# Nanobody design against an Asp23/Gls24 family protein

The target was an Asp23/Gls24 family envelope stress response protein from Mycoplasmatota, possibly a single domain of it.

Target sequence: MEHVSVNTKMNFSFNVELKVIREAILSIQKKINTIKFDKNFLLLLNSPKTNVSISMNYKIKNIKDFAFETKRLIFLIEQKVFSLINTKPININLVFEGIINENQ

Starting nanobody, numbered sequentially along the chain: QVKLQESGGGLVQPGGSLRLSCASSVPVSRFTLAGWYRQAPGKQRELVAGIFRNGETAYADSVKGRFTISRDDAKNTVFLQMNSLTTEDTAVYYCNAYLVGRRSLNEYWGQGTQVTVSS

Here is the predicted structure of the unmutated complex.
């Protein structure tokens, strides 16, 4: 079971499974309809097992909101990861894929 | 450090055309999104057109069919071809680009070039 080891410097540590981190990030999608991201995003453990990196494809609803939505997605991913492992992820590689198709 | 330099603005009669250029100090093919905004006196800056890294484009409704954004990777330049101009197109036009970095979004702007559509 892959995990992140969280060292508290207070003579104890605990482990956070990658699946827990993945589910926390996925929960962002439930609250936001102006961003659509690929649920199969890449979540990578660093060599010392102390942090993660994310690679994620996403689309947005309106191109005029590109900067706002991209910054918001970064912030929300950072918040979800920080709440679990007490540090921001090493890297968030967002791959912009364009506009959410509204005409189905 | 990324620098964007606009050129091609000026005075034109209604129904005329202009081509704006935005020269970049780095390869334009690397931008996540590059585009043009405009700001008329007393109005908010608004998106005109954007071009994605993959070459797909998006336009404001007010310019669709009249304006074309394009990118020339060999010249490191983004273009805006503006046809069938009206007085409502009078504004300062700004080149803009974004790069998505490690946990960041980097935003770049040119200085602006004036476009005036007048009889």
């Amino acid at each position: 079971m892959e995990h992140v080891s969280v060292n508290t410097k207070m003579n104890f540590s605990f482990n956070v499974e990658l699946k827990v981190i993945r589910e926390a990030i996925l929960s962002i999608q439930k609250k936001i309809n102006t961003i659509k991201f690929d649920k199969n995003f890449l979540l990578l453990l660093n060599s010392p097992k102390t942090n993660v990196s994310i690679s994620m494809n996403y689309k947005i609803k309106n191109i005029k909101d590109f900067a706002f939505e991209t910054k918001r997605l970064i912030f929300l991913i950072e918040q979800k990861v920080f709440s679990l492992i007490n540090t921001k992820p090493i890297n968030i590689n967002l791959v912009f894929e364009g506009i959410i198709n509204e005409n189905q | 450090q990324v620098k964007l330099q606009e050129s091609g603005g000026g005075l034109v009669q209604p129904g005329g055309s202009l081509r704006l250029s935005c020269a970049s100090s780095v390869p334009v093919s690397r931008f996540t999104l590059a585009g043009w905004y405009r700001q008329a006196p007393g109005k908010q800056r608004e998106l005109v057109a954007g071009i994605f890294r993959n070459g797909e484009t998006a336009y404001a409704d007010s310019v669709k069919g009249r304006f074309t954004i394009s990118r020339d990777d060999a010249k490191n330049t983004v273009f805006l071809q503006m046809n069938s101009l009206t007085t409502e197109d009078t504004a300062v036009y700004y080149c803009n680009a974004y790069l998505v970095g490690r946990r960041s979004l980097n935003e770049y702007w040119g200085q602006g070039t004036q476009v005036t559509v007048s009889s």

All structures and effects on binding were computational predictions, not measurements.

## CDR3 and the target helix

Step 1 swapped Y to D at position 98 and was strongly disfavored by the calculation. The binder's Y98, in CDR3, had rested against F66 and A67 on a target helix, and the variant could not be placed reliably. Aspartate probably offered too little nonpolar surface and brought a charge that would be costly to bury.

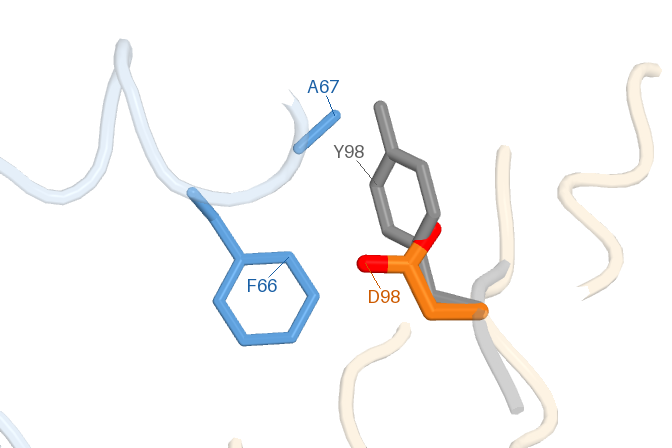
Y to D at position 98 near target F66 and A67, overlaid on the parent's pose, with the old side chain gray, the new one orange and target residues blue. Dashes in these pictures mark polar contacts in a single prediction; the text counts only contacts that most of the models share.

In step 2, L to G at position 105 greatly reduced predicted binding. This CDR3 leucine had lain along the same helix, touching target F66, A67, T70 and K71. No dependable binding arrangement emerged with glycine, which has no side chain to cover that surface and may also have loosened the loop.

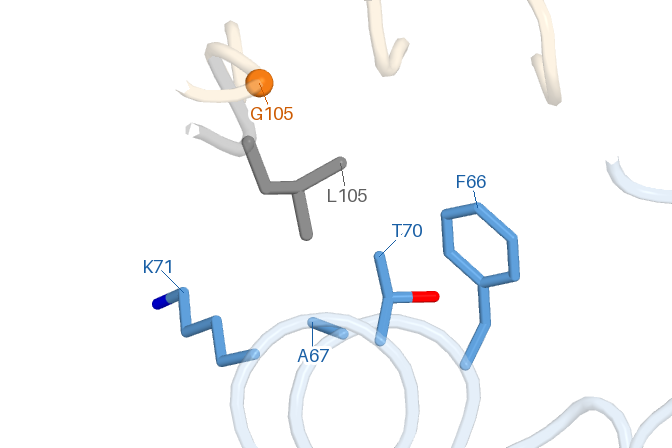
L to G at position 105, overlaid on the parent's pose beside target F66, A67, T70 and K71.

Step 3, L to V at position 105, was predicted to be harmless but brought no gain. The shorter valine kept target A67, T70 and K71 and let go of F66, while binder V100 picked up F66 and T70. Binder R102 lost a hydrogen bond to target I90, and R103 shifted from target K88 and P89 toward E78. A smaller aliphatic group apparently sufficed, and the starting design remained the parent, the best design so far.

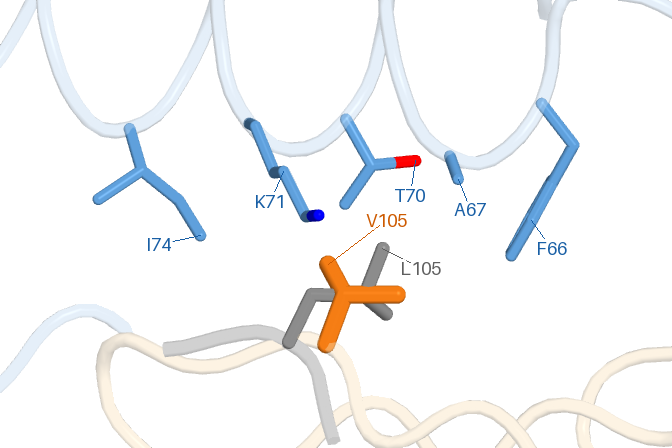
L to V at position 105, with target F66, A67, T70, K71 and I74.

## CDR2 and the patch around target I63 and F96

Step 4 swapped E to G at position 56 and ranked higher. Neither residue at this CDR2 position made lasting contact with the target, so the effect was presumably indirect. Nearby, binder N54 gained a hydrogen bond to the backbone of target E97. In CDR3, R102 formed a backbone-to-backbone hydrogen bond with target I92, and R103 leaned on E78 while leaving N91. Glycine may have eased the CDR2 turn, or the loss of a negative charge may have suited the approach to E97. This variant became the parent.

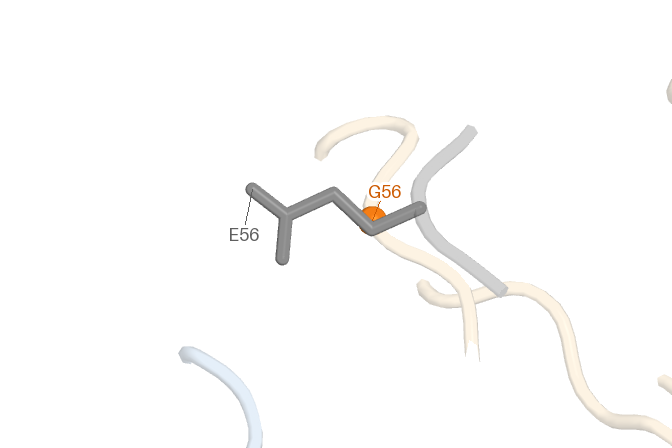
E to G at position 56, with no target residue near enough to be drawn.

The N to E swap at position 54, in step 5, was predicted to be harmful. The binder's asparagine had hydrogen-bonded to the backbone of target E97, whereas glutamate found no stable partner. Glutamate lacks the amide's hydrogen-bond donor, and its charge may have been unwelcome near an acidic residue.

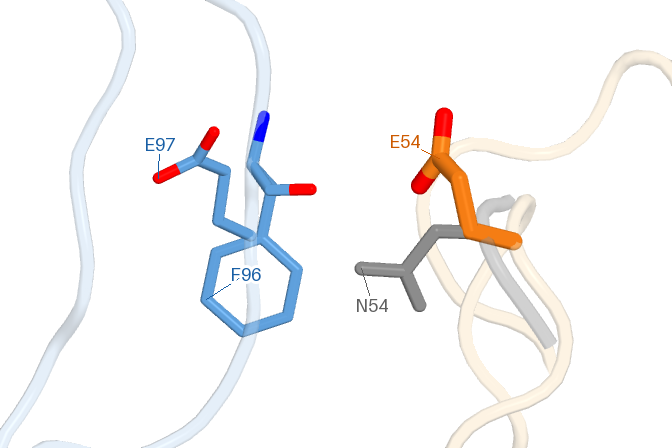
N to E at position 54, with target F96 and E97.

Step 6 combined L to Q at position 33 with Y to F at position 98, and predicted binding fell sharply. In CDR1, Q33 kept the leucine's contacts with target I63 and F66 and added F96, which binder T32 lost. F98 touched target F66 and A67 just as tyrosine had. A polar amide amid hydrophobic side chains was a plausible cause, although this step alone could not separate the swaps.

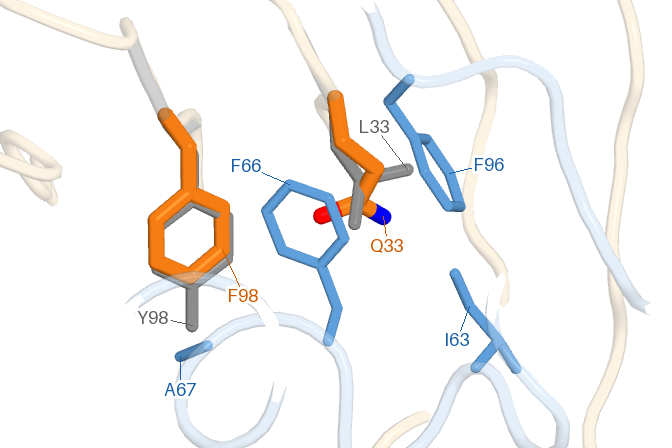
L to Q at position 33 and Y to F at position 98, with target I63, F66, A67 and F96.

## The CDR3 tip and the target strand edge

Step 7, G to R at position 101, left predicted binding essentially unchanged. The binder's glycine had only grazed target I92, and arginine settled on nothing, though binder R103 lost a hydrogen bond to the backbone of target I90. The long side chain probably faced solvent. The parent was kept.

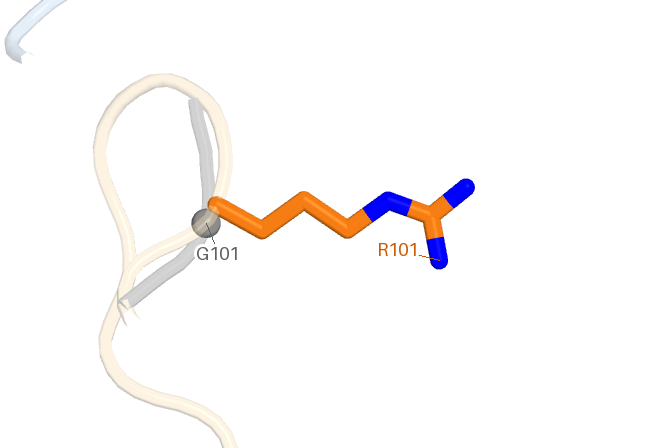
G to R at position 101, with no target residue within drawing range.

In step 8, R to E at position 103 was disfavored by the calculation. The binder's arginine had formed a salt bridge with target E78, hydrogen-bonded to the backbones of P89 and I90, and lain against K88, P89 and I92. Glutamate gave these up and put a negative charge near E78. The backbone bond between binder R102 and target I92 also disappeared, and a new contact from binder V100 to target T70 evidently did not compensate.

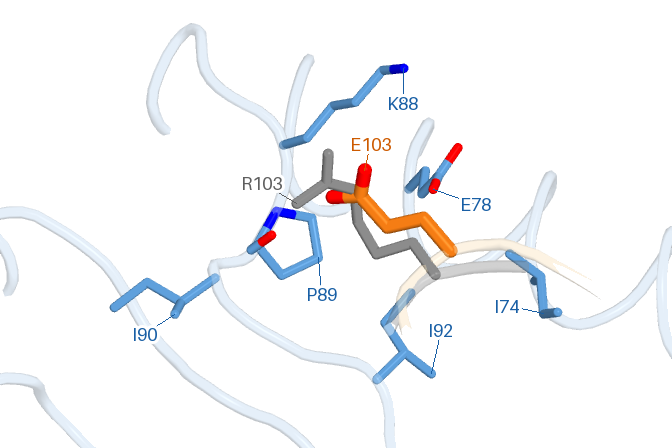
R to E at position 103, with target E78, K88, P89, I90 and I92.

## The hydrophobic surface from target I63 to L94

Step 9 swapped F to R at position 52 and ranked far lower. The CDR2 phenylalanine had nestled among target I63, F96, G98 and I99. Arginine kept F96 and G98, reached E97 and made a salt bridge with target E102, but it lost both isoleucines, and binder N54 lost its hydrogen bond. The ion pair seemed a poor trade for a ring in a nonpolar site.

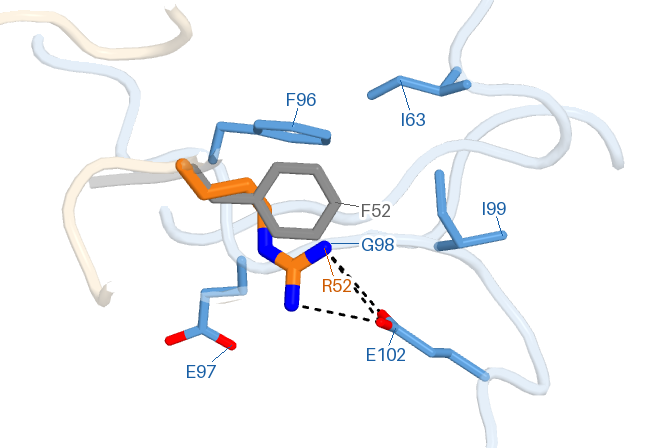
F to R at position 52, with target I63, F96, E97, G98, I99 and E102.

Step 10 paired A to Y at position 58 with V to L at position 100, and predicted binding was improved. In CDR2, alanine had touched only target I63, while tyrosine extended to I99 as well. In CDR3, leucine sat on target L94 as valine had. Both larger side chains could have buried more nonpolar surface, but neither was tested alone. Both were carried into the new parent.

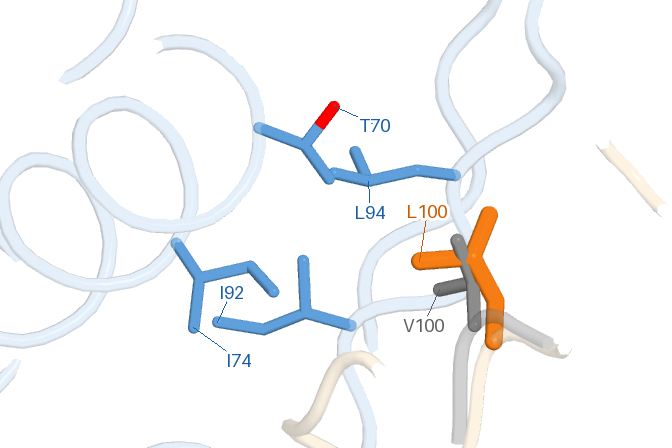
V to L at position 100, with target T70, I74, I92 and L94.

With L to I at position 100, step 11 ranked level with the parent. Isoleucine held on to target L94 and also touched T70, suggesting that the exact branching mattered little here. Leucine was retained.

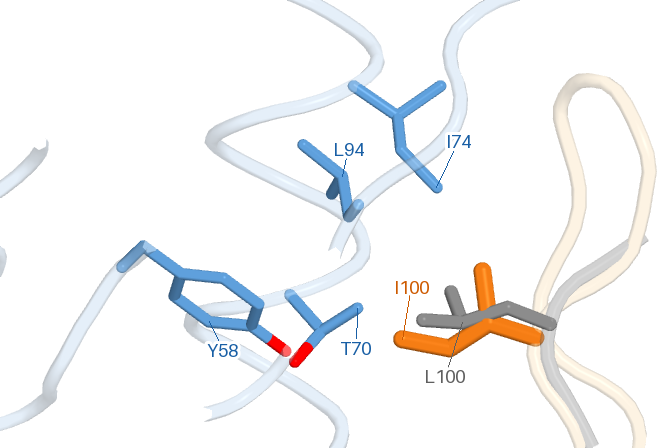
L to I at position 100, with target T70, I74 and L94.

## CDR1 and the flanks of the helix contact

Step 12 combined T to E at position 32 with S to R at position 104 and was predicted to be harmful. In CDR1, glutamate exchanged the threonine's contact with target F66 for a hydrogen bond to the backbone of F96. In CDR3, serine had brushed target I74, and arginine made no persistent contact. Binder L100 gained target N93. Placing a charge beside the aromatic patch may have been the cost, but either swap could have been responsible.

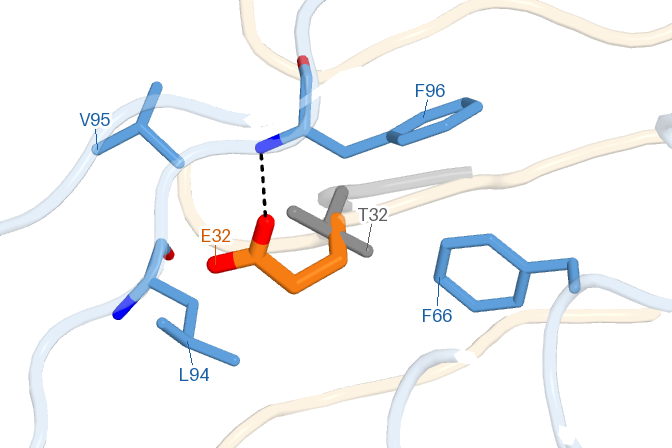
T to E at position 32, with target F66, L94, V95 and F96.

Step 13, Y to S at position 98 together with S to H at position 104, ranked lower. S98 kept target F66 but no longer reached A67, and H104 skimmed I74 much as serine had. Binder E107 gained a salt bridge with target K71, while binder Y58 lost I99 and R103 lay less closely against E78. Loss of the ring at 98 would fit step 1, though the histidine could have contributed.

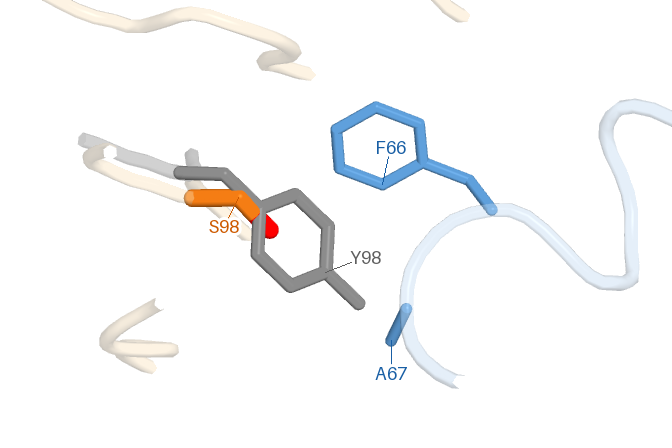
Y to S at position 98, with target F66 and A67.

Step 14 tested Y to F at position 98 alone, and the swap was predicted to be harmless. Phenylalanine covered target F66 and A67 as tyrosine had, so the hydroxyl appeared dispensable. This pointed to Q33 as the likely problem in step 6, although the parent had changed since then. Y98 stayed in the parent.

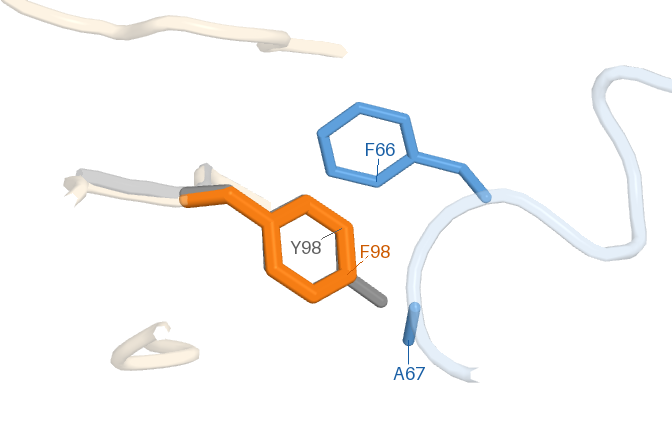
Y to F at position 98, with target F66 and A67.

In step 15, S to F at position 29 accompanied Y to F at position 98, and predicted binding was about the same as the parent's. Neither residue at 29, in CDR1, engaged the target consistently, and F98 again met target F66 and A67. The added ring apparently had nothing to rest on, and neither swap was kept.

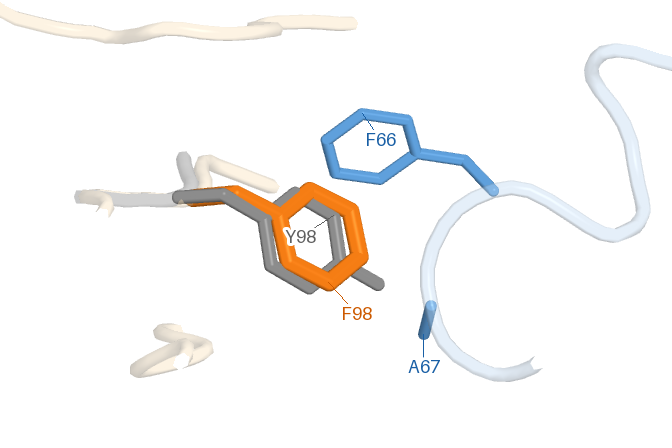
The Y to F swap at position 98 in the paired variant, with target F66 and A67.

Step 16 paired Y to R at position 58 with L to Y at position 105 and was heavily disfavored by the calculation. Binder Y58 had covered target I63 and I99, and L105 had lain on F66, A67, T70 and K71. The variant's placement was too uncertain to assign contacts. A charge against the isoleucines or a bulky ring crowding the helix could each explain the result.

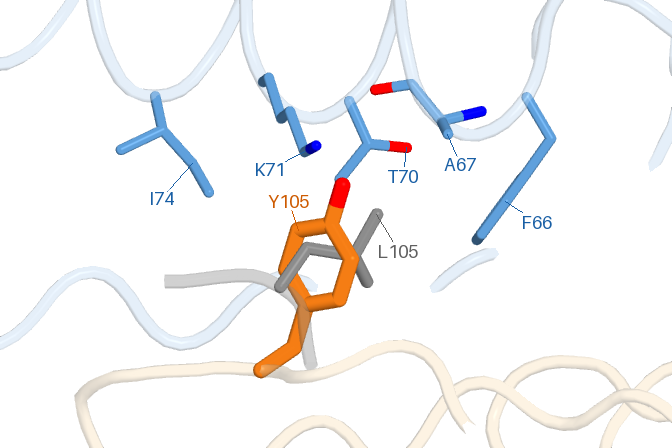
L to Y at position 105, overlaid on the parent's pose beside target F66, A67, T70, K71 and I74.

## The resulting interface

The best design was the one from step 10, carrying E to G at position 56, A to Y at position 58 and V to L at position 100. It ranked far higher than the starting design, and its interface was predicted with confidence.

Final sequence: QVKLQESGGGLVQPGGSLRLSCASSVPVSRFTLAGWYRQAPGKQRELVAGIFRNGGTYYADSVKGRFTISRDDAKNTVFLQMNSLTTEDTAVYYCNAYLLGRRSLNEYWGQGTQVTVSS

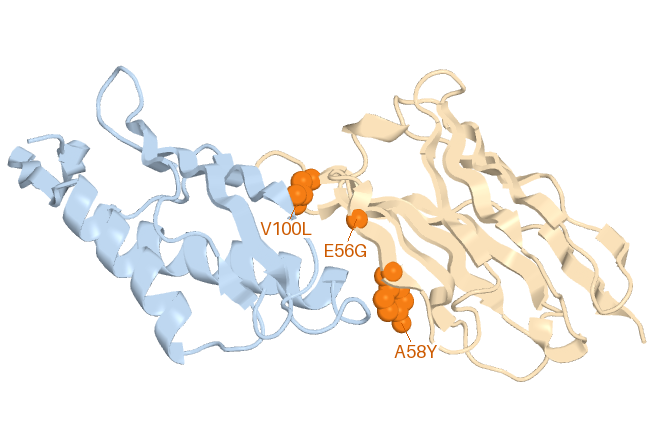
The final complex, with the target pale blue, the binder pale orange and side chains that differ from the start as orange spheres.

The predictions favored nonpolar cover for the target's I63, F66, F96 and I99, supplied by binder L33, F52 and Y58, with T32 and framework L47 alongside. Against the helix, they favored an aromatic ring at binder position 98, either Y or F, and a medium-sized aliphatic residue at 105, either L or V. At 100, L and I served equally against target L94.

The favored polar contacts were specific: binder R103 with target E78 and the P89 and I90 backbone, R102's backbone with target I92, and N54 with the target E97 backbone. Glycine was preferred to glutamate at binder position 56, while positions 29 and 101 tolerated large side chains without benefit.

The changes to avoid, by these predictions, were charge at binder positions 52 and 98, glutamate at 54 or 103, glycine at 105 and probably glutamine at 33. New salt bridges or hydrogen bonds did not rescue variants that gave up hydrophobic contact.